A Talk on One Helical Face of an HNH Protein

Let's begin with an isoleucine. It sits on a helix at the surface of our target, greasy and exposed, with an alanine beside it and charged residues not far away. A binder that wants this site has to cover that oily spot and also deal with the charges around it. The target is an HNH domain-containing protein from Gammaproteobacteria; HNH domains are best known from nucleases.

A word on evidence before we start: every structure here is a computed model, and every verdict on binding is derived from such models, not from a measurement.

Here is the target, and then the minibinder we start from.

Target sequence: MTTYERNQKYRNQAIAIHGDSCKACGFNFGEYYGEYAEGFIHIHHSVPVSTYEEPRALNPEVDLVPLCANCHSIVHRRKDKTLSVDELKTMIQSASGDV

Starting binder sequence: NALERRVFSGFLDTVEAKVPELRGHPELEKIRRAARRSPLRAMEALVRFFERLVRRSARSSPRRHRVYRRYLRKARRNARFLAEQQRERRRRAQ

A model of the two together, with the target as the first chain:
């Protein structure tokens, strides 16, 4: 299995498990832009960095998450920290004034 | 397989959340129960269910027709995924 085929397999698994809406803000490209954009979404790698260099199997359910372009950009805004999706969701809720 | 059941149940939960007129539909409850034995067969039944909704909405509700077509496409994508998982399991068994 080539690297391309492996990457497509993981993407297909993540979309099947999580759907194709942004996990942080709920945005769906197909709902907003129509049929041309149906299924368009970035799959973000949320695997934590370990101090031990052991390889571990990718688990699409917990290691991969769909994010829209805006949320993906914000989680990577700083070079020294990648936000978790939960941190970003909390920031969104705080900014909107939700109680 | 637990993963495949989660794929089915997550999709159906999304359908009920996003398409409120389908919440509690008796056919969906029957299909949800069937998914315990075969997520693939349940997803295929869900594809057929959406195919009927697309046909019935074609002239009566352009908005519902677009929504049902979108979820039909998603259901077909998931059915292909589950079929691939079943083939992969069979290859690993022998």
């Amino acid at each position: 299995m080539t690297t391309y085929e492996r990457n497509q397999k993981y993407r297909n698994q993540a979309i099947a498990i999580h759907g194709d809406s942004c996990k942080a803000c709920g945005f769906n490209f197909g709902e907003y832009y129509g049929e041309y954009a149906e299924g368009f979404i970035h799959i973000h790698h949320s695997v934590p960095v370990s101090t031990y260099e052991e390889p571990r199997a990718l688990n699409p359910e917990v290691d991969l998450v769909p994010l829209c372009a805006n949320c993906h950009s914000i989680v990577h805004r700083r070079k020294d920290k990648t936000l978790s999706v939960d941190e970003l969701k909390t920031m969104i809720q705080s900014a909107s004034g939700d109680v | 397989n637990a993963l495949e059941r989660r794929v089915f149940s997550g999709f159906l939960d999304t359908v009920e959340a996003k398409v409120p007129e389908l919440r509690g539909h008796p056919e969906l409850e029957k299909i949800r129960r069937a998914a315990r034995r075969s997520p693939l067969r349940a997803m295929e039944a869900l594809v057929r269910f959406f195919e009927r909704l697309v046909r019935r909405s074609a002239r009566s509700s352009p908005r519902r027709h677009r929504v049902y077509r979108r979820y039909l496409r998603k259901a077909r994508r998931n059915a292909r995924f589950l079929a691939e998982q079943q083939r992969e399991r069979r290859r690993r068994a022998q």

Our isoleucine is I17 of the target, and its neighbor is A16. Two binder helices do the work, the first and the fourth. From helix 1, L3 and V7 cover I17, with V7 also on A16, while R6 pairs with the target's E61 and K18 with its E31. From helix 4, R69 and R73 pair with E35, K74 with D20 and E38, and R77 with D20 while resting on I15. R70 lies against E31 and E38, and F81 against N12, Q13 and A16. Near the end, E88 pairs with K9, and R92 sits close to that same lysine, like charge near like. This design is our first incumbent. As each mutation comes up, try to guess how it fares.

First, V7W. V7 is the small greasy residue in helix 1 that covers A16 and I17, and tryptophan is far larger. In our computational screen, V7W is predicted to weaken binding by a wide margin. The incumbent stays. The model can't place W7 with confidence, so there are no new contacts to read; my inference is that the ring system is too bulky for this spot.

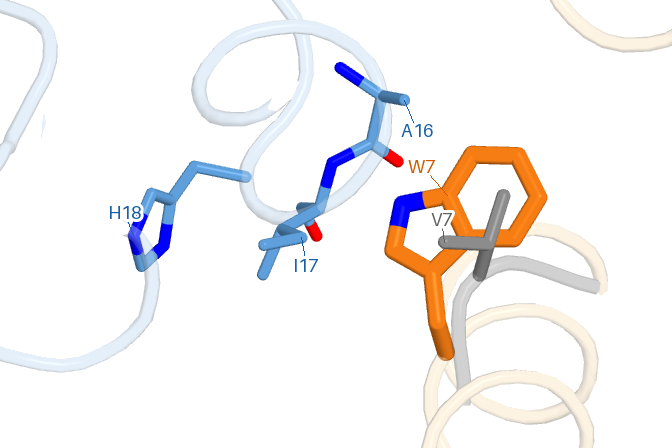
V7W laid onto the earlier design's pose, with the old side chain in gray, the new one in orange and the target's A16, I17 and H18 in blue. The close-ups each come from a single predicted structure, whose polar contacts are dashed; the text goes by what most predictions agree on, which may be fewer bonds.

Next, V7R + K18Y, both in helix 1. The valine covers A16 and I17; the lysine makes a salt bridge to the target's E31. In the models, this variant engages the target far less strongly than the incumbent does, so we don't carry it forward. Neither new side chain settles into a trustworthy position. Arginine brings charge to a greasy contact and tyrosine gives up a positive charge facing an acid. Either could be to blame, and the pair can't tell us which.

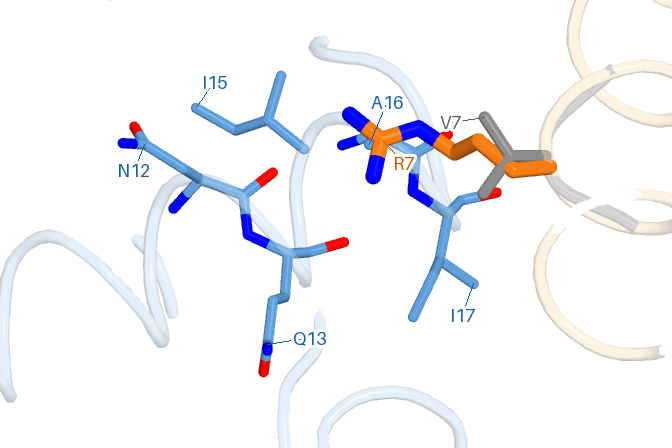
V7R laid onto the earlier design's pose, with the target's N12, Q13, I15, A16 and I17.

Now H25N + V67I. H25 is in a loop and V67 in helix 4, and neither has a steady contact with the target. It is through these two mutations that the binder is modified, and its predicted affinity holds roughly steady. The incumbent stays. N25 and I67 don't reach the target either, which probably explains the quiet result.

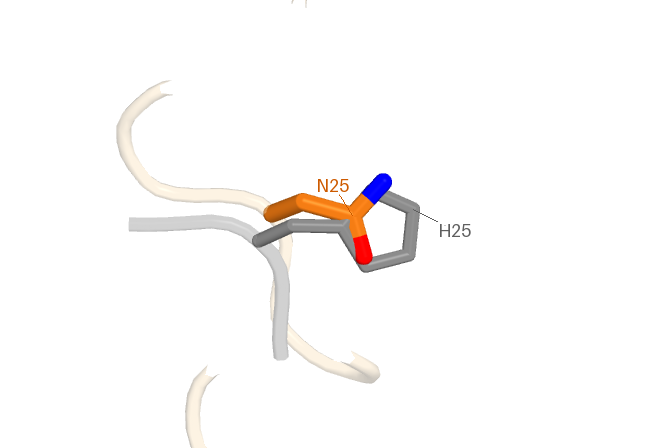
H25N in the binder's loop, with no target residue close enough to be drawn.

K74P comes next, in helix 4, where the lysine bridges to two target acids, D20 and E38. The entry for K74P lists its predicted effect on binding as unfavorable, and the incumbent keeps its place. The model gives no reliable placement for P74. Proline carries no charge to offer those acids, and it fits poorly inside a helix, so either property may contribute.

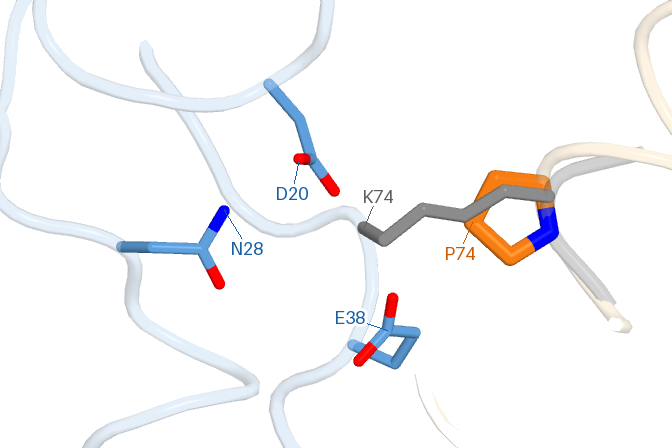
K74P, with the target's D20, N28 and E38.

Then E88Q, further along helix 4. E88 makes a salt bridge to the target's K9. Against the target, E88Q makes for a binder that is predicted to be about the same, and the incumbent stays. Q88 has no steady contact, and R92 is no longer close to K9. We can infer that this charge pair adds little to the prediction.

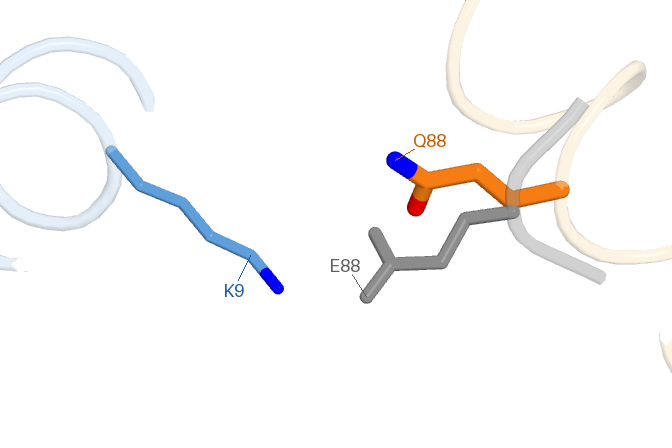
E88Q, with the target's K9.

Back to the greasy contacts with V7N + F81N. V7 covers A16 and I17 from helix 1; F81 lies on N12, Q13 and A16 from helix 4. With both applied, binding is presumably much reduced, and we return to the incumbent. Neither asparagine is confidently placed. Swapping two hydrophobic side chains for polar ones plausibly costs oily contact, though how the loss divides between them is unknown.

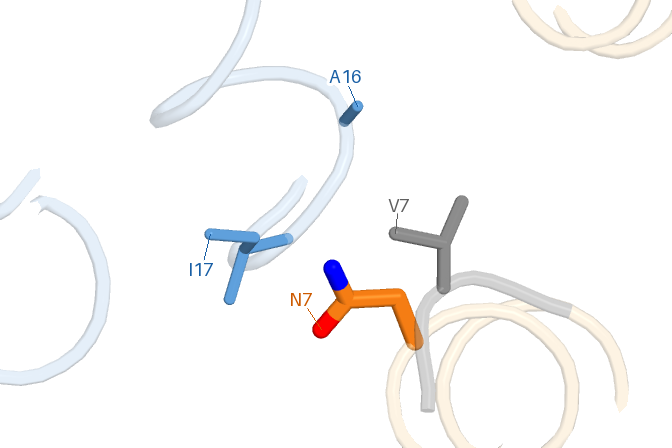
V7N laid onto the earlier design's pose, with the target's A16 and I17.

L3D + R92L touches both ends of the interface. L3 rests on I17, and R92 sits near K9 with its matching positive charge. In our computational screen, the pair is predicted to weaken binding severely. It is not carried forward. Again the model is unsure of both new residues. A charged aspartate is a poor partner for an isoleucine, which makes L3D a natural suspect, but R92L came along with it and isn't cleared.

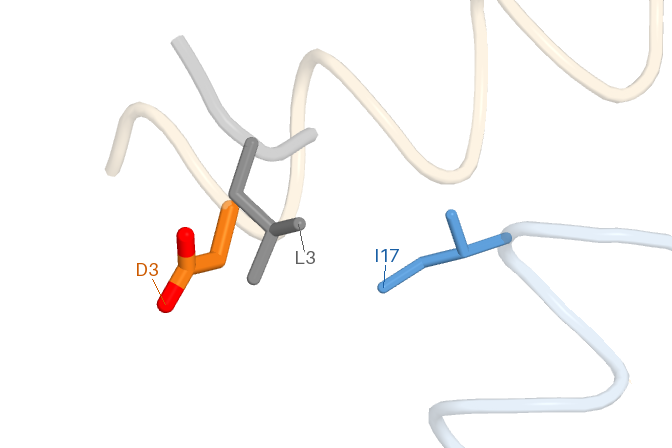
L3D, with the target's I17.

R70Y is a single mutation in helix 4. R70 lies against E31 and E38. The R70Y variant is modelled as engaging the target less strongly than the incumbent does, so the arginine stays. Y70 does find partners: it hydrogen-bonds to N28 and lies on N28 and E31, and R73 gains a salt bridge to E38. But K18 loses its bridge to E31, R69 loses its own to E35, and R77 comes off I15. The likely reason is that those losses outweigh the gains.

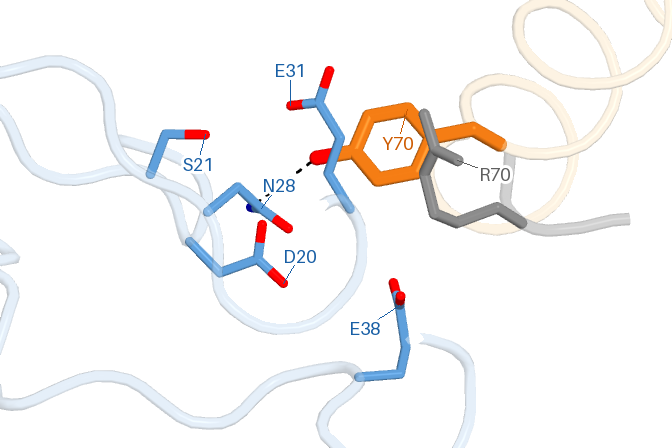
R70Y, with the target's D20, S21, N28, E31 and E38.

Its neighbor is next, Y71D. Y71 only grazes E31. It is through Y71D that the binder is modified, and its predicted affinity falls. The incumbent stays. D71 has no steady contact, and around it R69 loses E35 while R70 and K74 both lose E38. A new negative charge close to a cluster of target acids probably doesn't help.

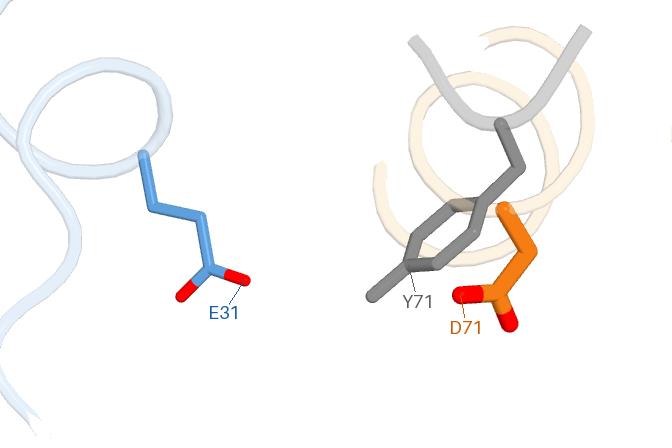
Y71D, with the target's E31.

We come back to position 74 with K74L, which again removes the lysine that bridges to D20 and E38. The entry for K74L lists its expected effect on binding as roughly null, and the incumbent stays. L74 has no steady contact of its own. R73 picks up a salt bridge to E38, while R70 comes away from E38 and R77 from I15. These contacts don't really explain why the prediction holds level.

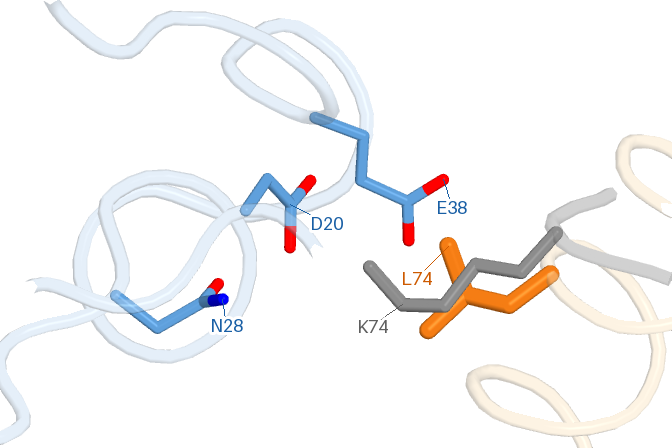
K74L, with the target's D20, N28 and E38.

R69V + R77P takes two arginines out of helix 4. R69 pairs with E35; R77 pairs with D20 and rests on I15. Against the target, the pair makes for a worse binder, by prediction, and we leave it behind. Neither replacement is placed with confidence. Two positive charges facing acids are gone, and that may be the cost, but we can't apportion it.

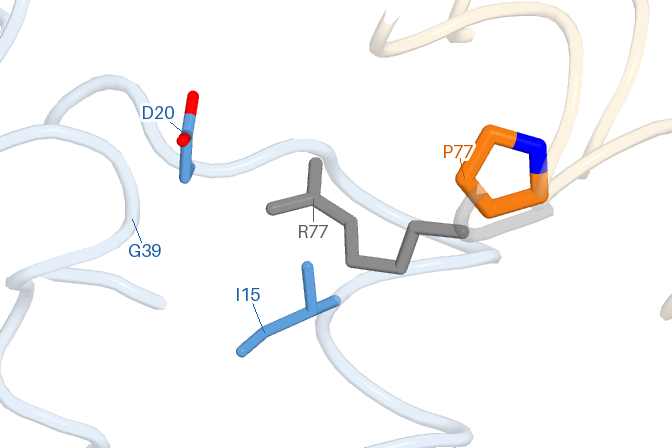
R77P, with the target's I15, D20 and G39.

K18E + R69Y again removes two positive residues, K18 paired with E31 and R69 paired with E35. With both applied, binding to the target is presumably reduced, and the incumbent stays. Neither E18 nor Y69 holds a steady contact, and R70 and R77 lose their packing on E38 and I15. Glutamate at 18 sets negative toward negative, a plausible part of the trouble, though the two mutations aren't separated.

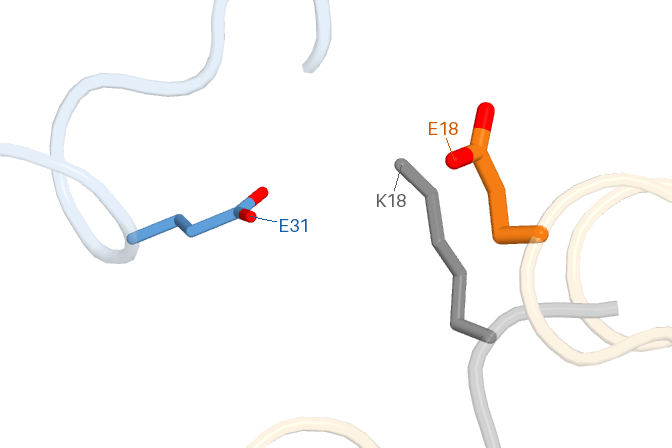
K18E, with the target's E31.

Once more to position 74, now K74H, replacing the lysine that bridges to D20 and E38. In our computational screen, K74H is predicted to weaken binding, so the lysine stays. Here is the puzzle: H74 hydrogen-bonds to E38 and lies against it, and R73 gains a bridge to E38 too. What goes missing is the link to D20 and R70's contact with E38. Since K74L also lost D20 and held level, the contacts don't settle the matter.

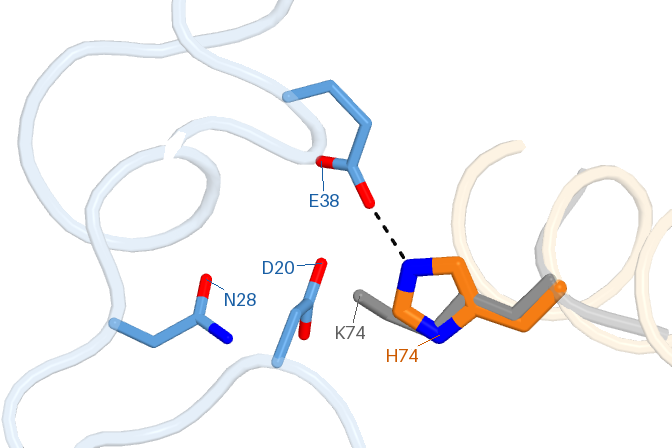
K74H, with the target's D20, N28 and E38.

Now G10N, in helix 1. Glycine has no side chain, and G10 makes no steady contact. The G10N variant is predicted to engage the target far more strongly than the incumbent does, and it becomes the new incumbent. N10's side chain hydrogen-bonds to the backbone of I17, the residue we opened on. A polar side chain able to form that bond is the likely reason.

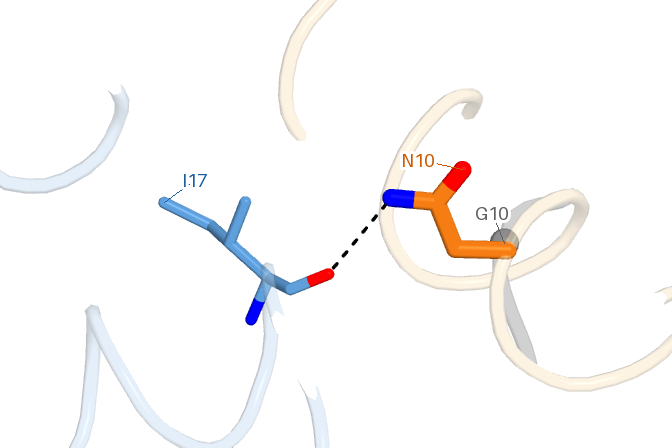
G10N, with the target's I17.

Everything from here is built on N10. L3V + K74Q trims the leucine that rests on I17 and neutralizes the lysine that bridges to D20 and E38. It is through these two mutations that the binder is modified, and its predicted affinity falls. The N10 design stays. V3 still covers I17, Q74 makes only slight contact with D20 and E38, and R73 gains a bridge to E38. A shorter side chain at 3 and a lost charge at 74 are both candidates, and neither is isolated.

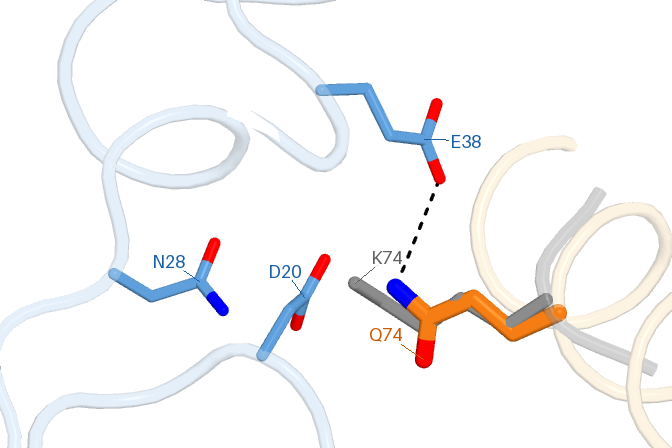
K74Q, with the target's D20, N28 and E38.

V7A is the gentlest change yet at position 7, where valine covers A16 and I17. The entry for V7A lists its predicted effect on binding as unfavorable, and valine stays. A7 keeps A16 but loses I17. The smaller side chain probably leaves that isoleucine less well covered.

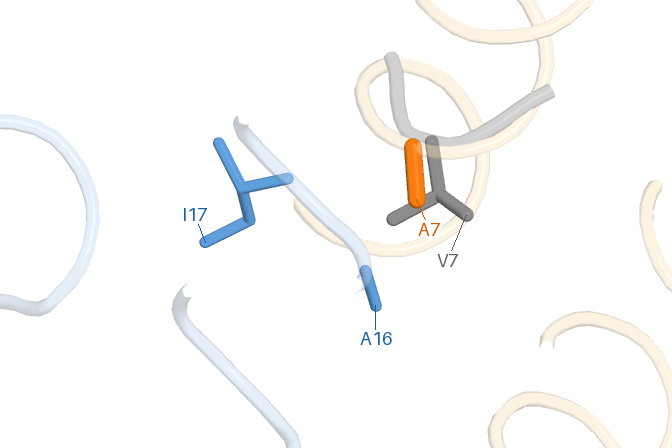
V7A, with the target's A16 and I17.

R6Y + R70I follows. R6 pairs with E61 from helix 1, and R70, in this incumbent, lies against E31. Against the target, the pair makes for a far worse binder in the predictions, and it is set aside. The model places neither new side chain reliably. Losing R6's charge opposite E61 may matter, but R70I could share the blame.

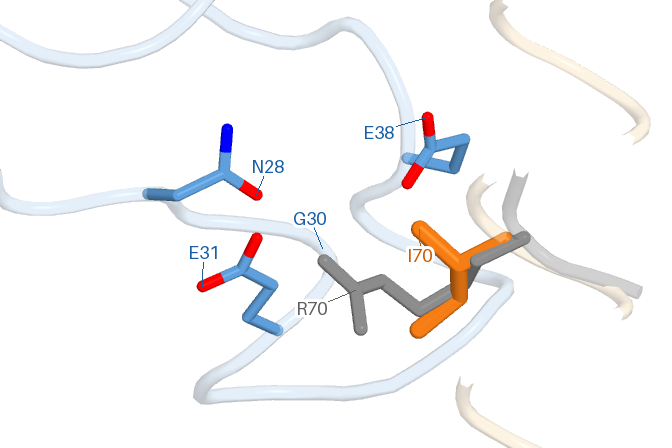
R70I, with the target's N28, G30, E31 and E38.

K18Y now comes alone, at a position where lysine is making only light contact with E31. With K18Y applied, binding is presumably reduced, and by a lot. The incumbent stays. Y18 has no dependable placement. Light contact or not, the likely loss is a positive charge near an acid.

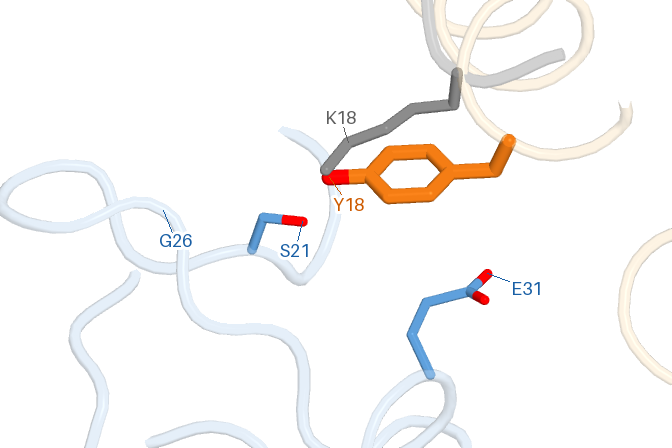
K18Y, with the target's S21, G26 and E31.

Last, R70M + F81T, both in helix 4. R70 lies on E31; F81 lies on N12, Q13 and A16. In our computational screen, the pair is predicted to strengthen binding, plainly though less dramatically than G10N, and it becomes the incumbent. M70 keeps E31, T81 keeps Q13 and A16 but gives up N12, and the binder's N78 now reaches A16. Perhaps the smaller threonine makes room for N78. Neither mutation can claim the gain alone.

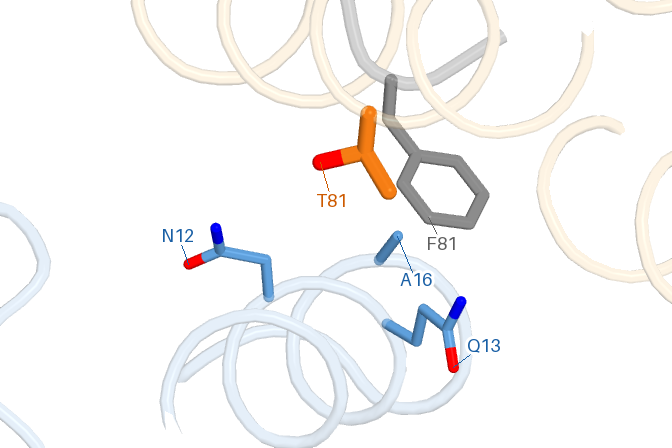
F81T, with the target's N12, Q13 and A16.

So the best design overall carries G10N, R70M and F81T, and it is predicted to bind far better than the start.

Final binder sequence: NALERRVFSNFLDTVEAKVPELRGHPELEKIRRAARRSPLRAMEALVRFFERLVRRSARSSPRRHRVYRMYLRKARRNARTLAEQQRERRRRAQ

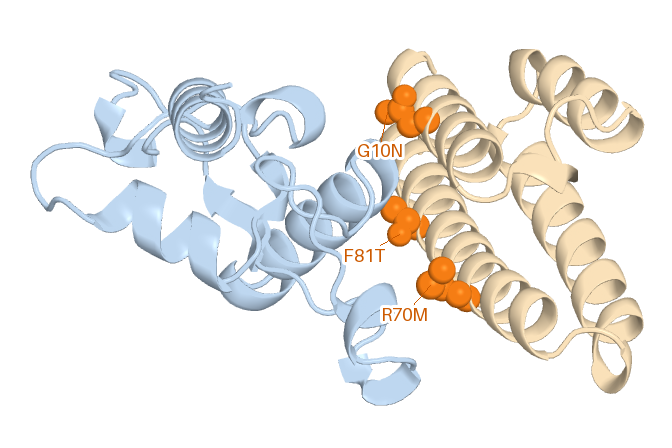
The whole final complex, target in pale blue and binder in pale orange, with the side chains that differ from the start as orange spheres.

What does this target want from a binder? The predictions favor a snug, greasy contact on A16 and I17. Valine at 7 suits it: alanine and tryptophan each do worse alone, and arginine and asparagine fail in pairs. Leucine at 3 also looks worth keeping, though both replacements came with a partner. Position 10 wants asparagine, the clearest single gain.

Around that core, the target's acids favor positive side chains. Lysine at 18 has the firmest support, since tyrosine alone is heavily penalized there. R6, R69 and R77 pair with acids too, but were changed only in company; R73 was never tested. At 74, lysine is the safe choice, yet leucine holds level, so its charge isn't clearly essential. At 70, tyrosine does worse, while methionine is acceptable alongside threonine at 81. The E88 pair with K9 looks dispensable.

What should we avoid? The predictions speak against bulk or polarity at position 7 and against new negative charge facing the acids, as Y71D suggests. They also give no encouragement to proline in helix 4. And counting contacts isn't enough: K74H makes good-looking ones and still falls behind.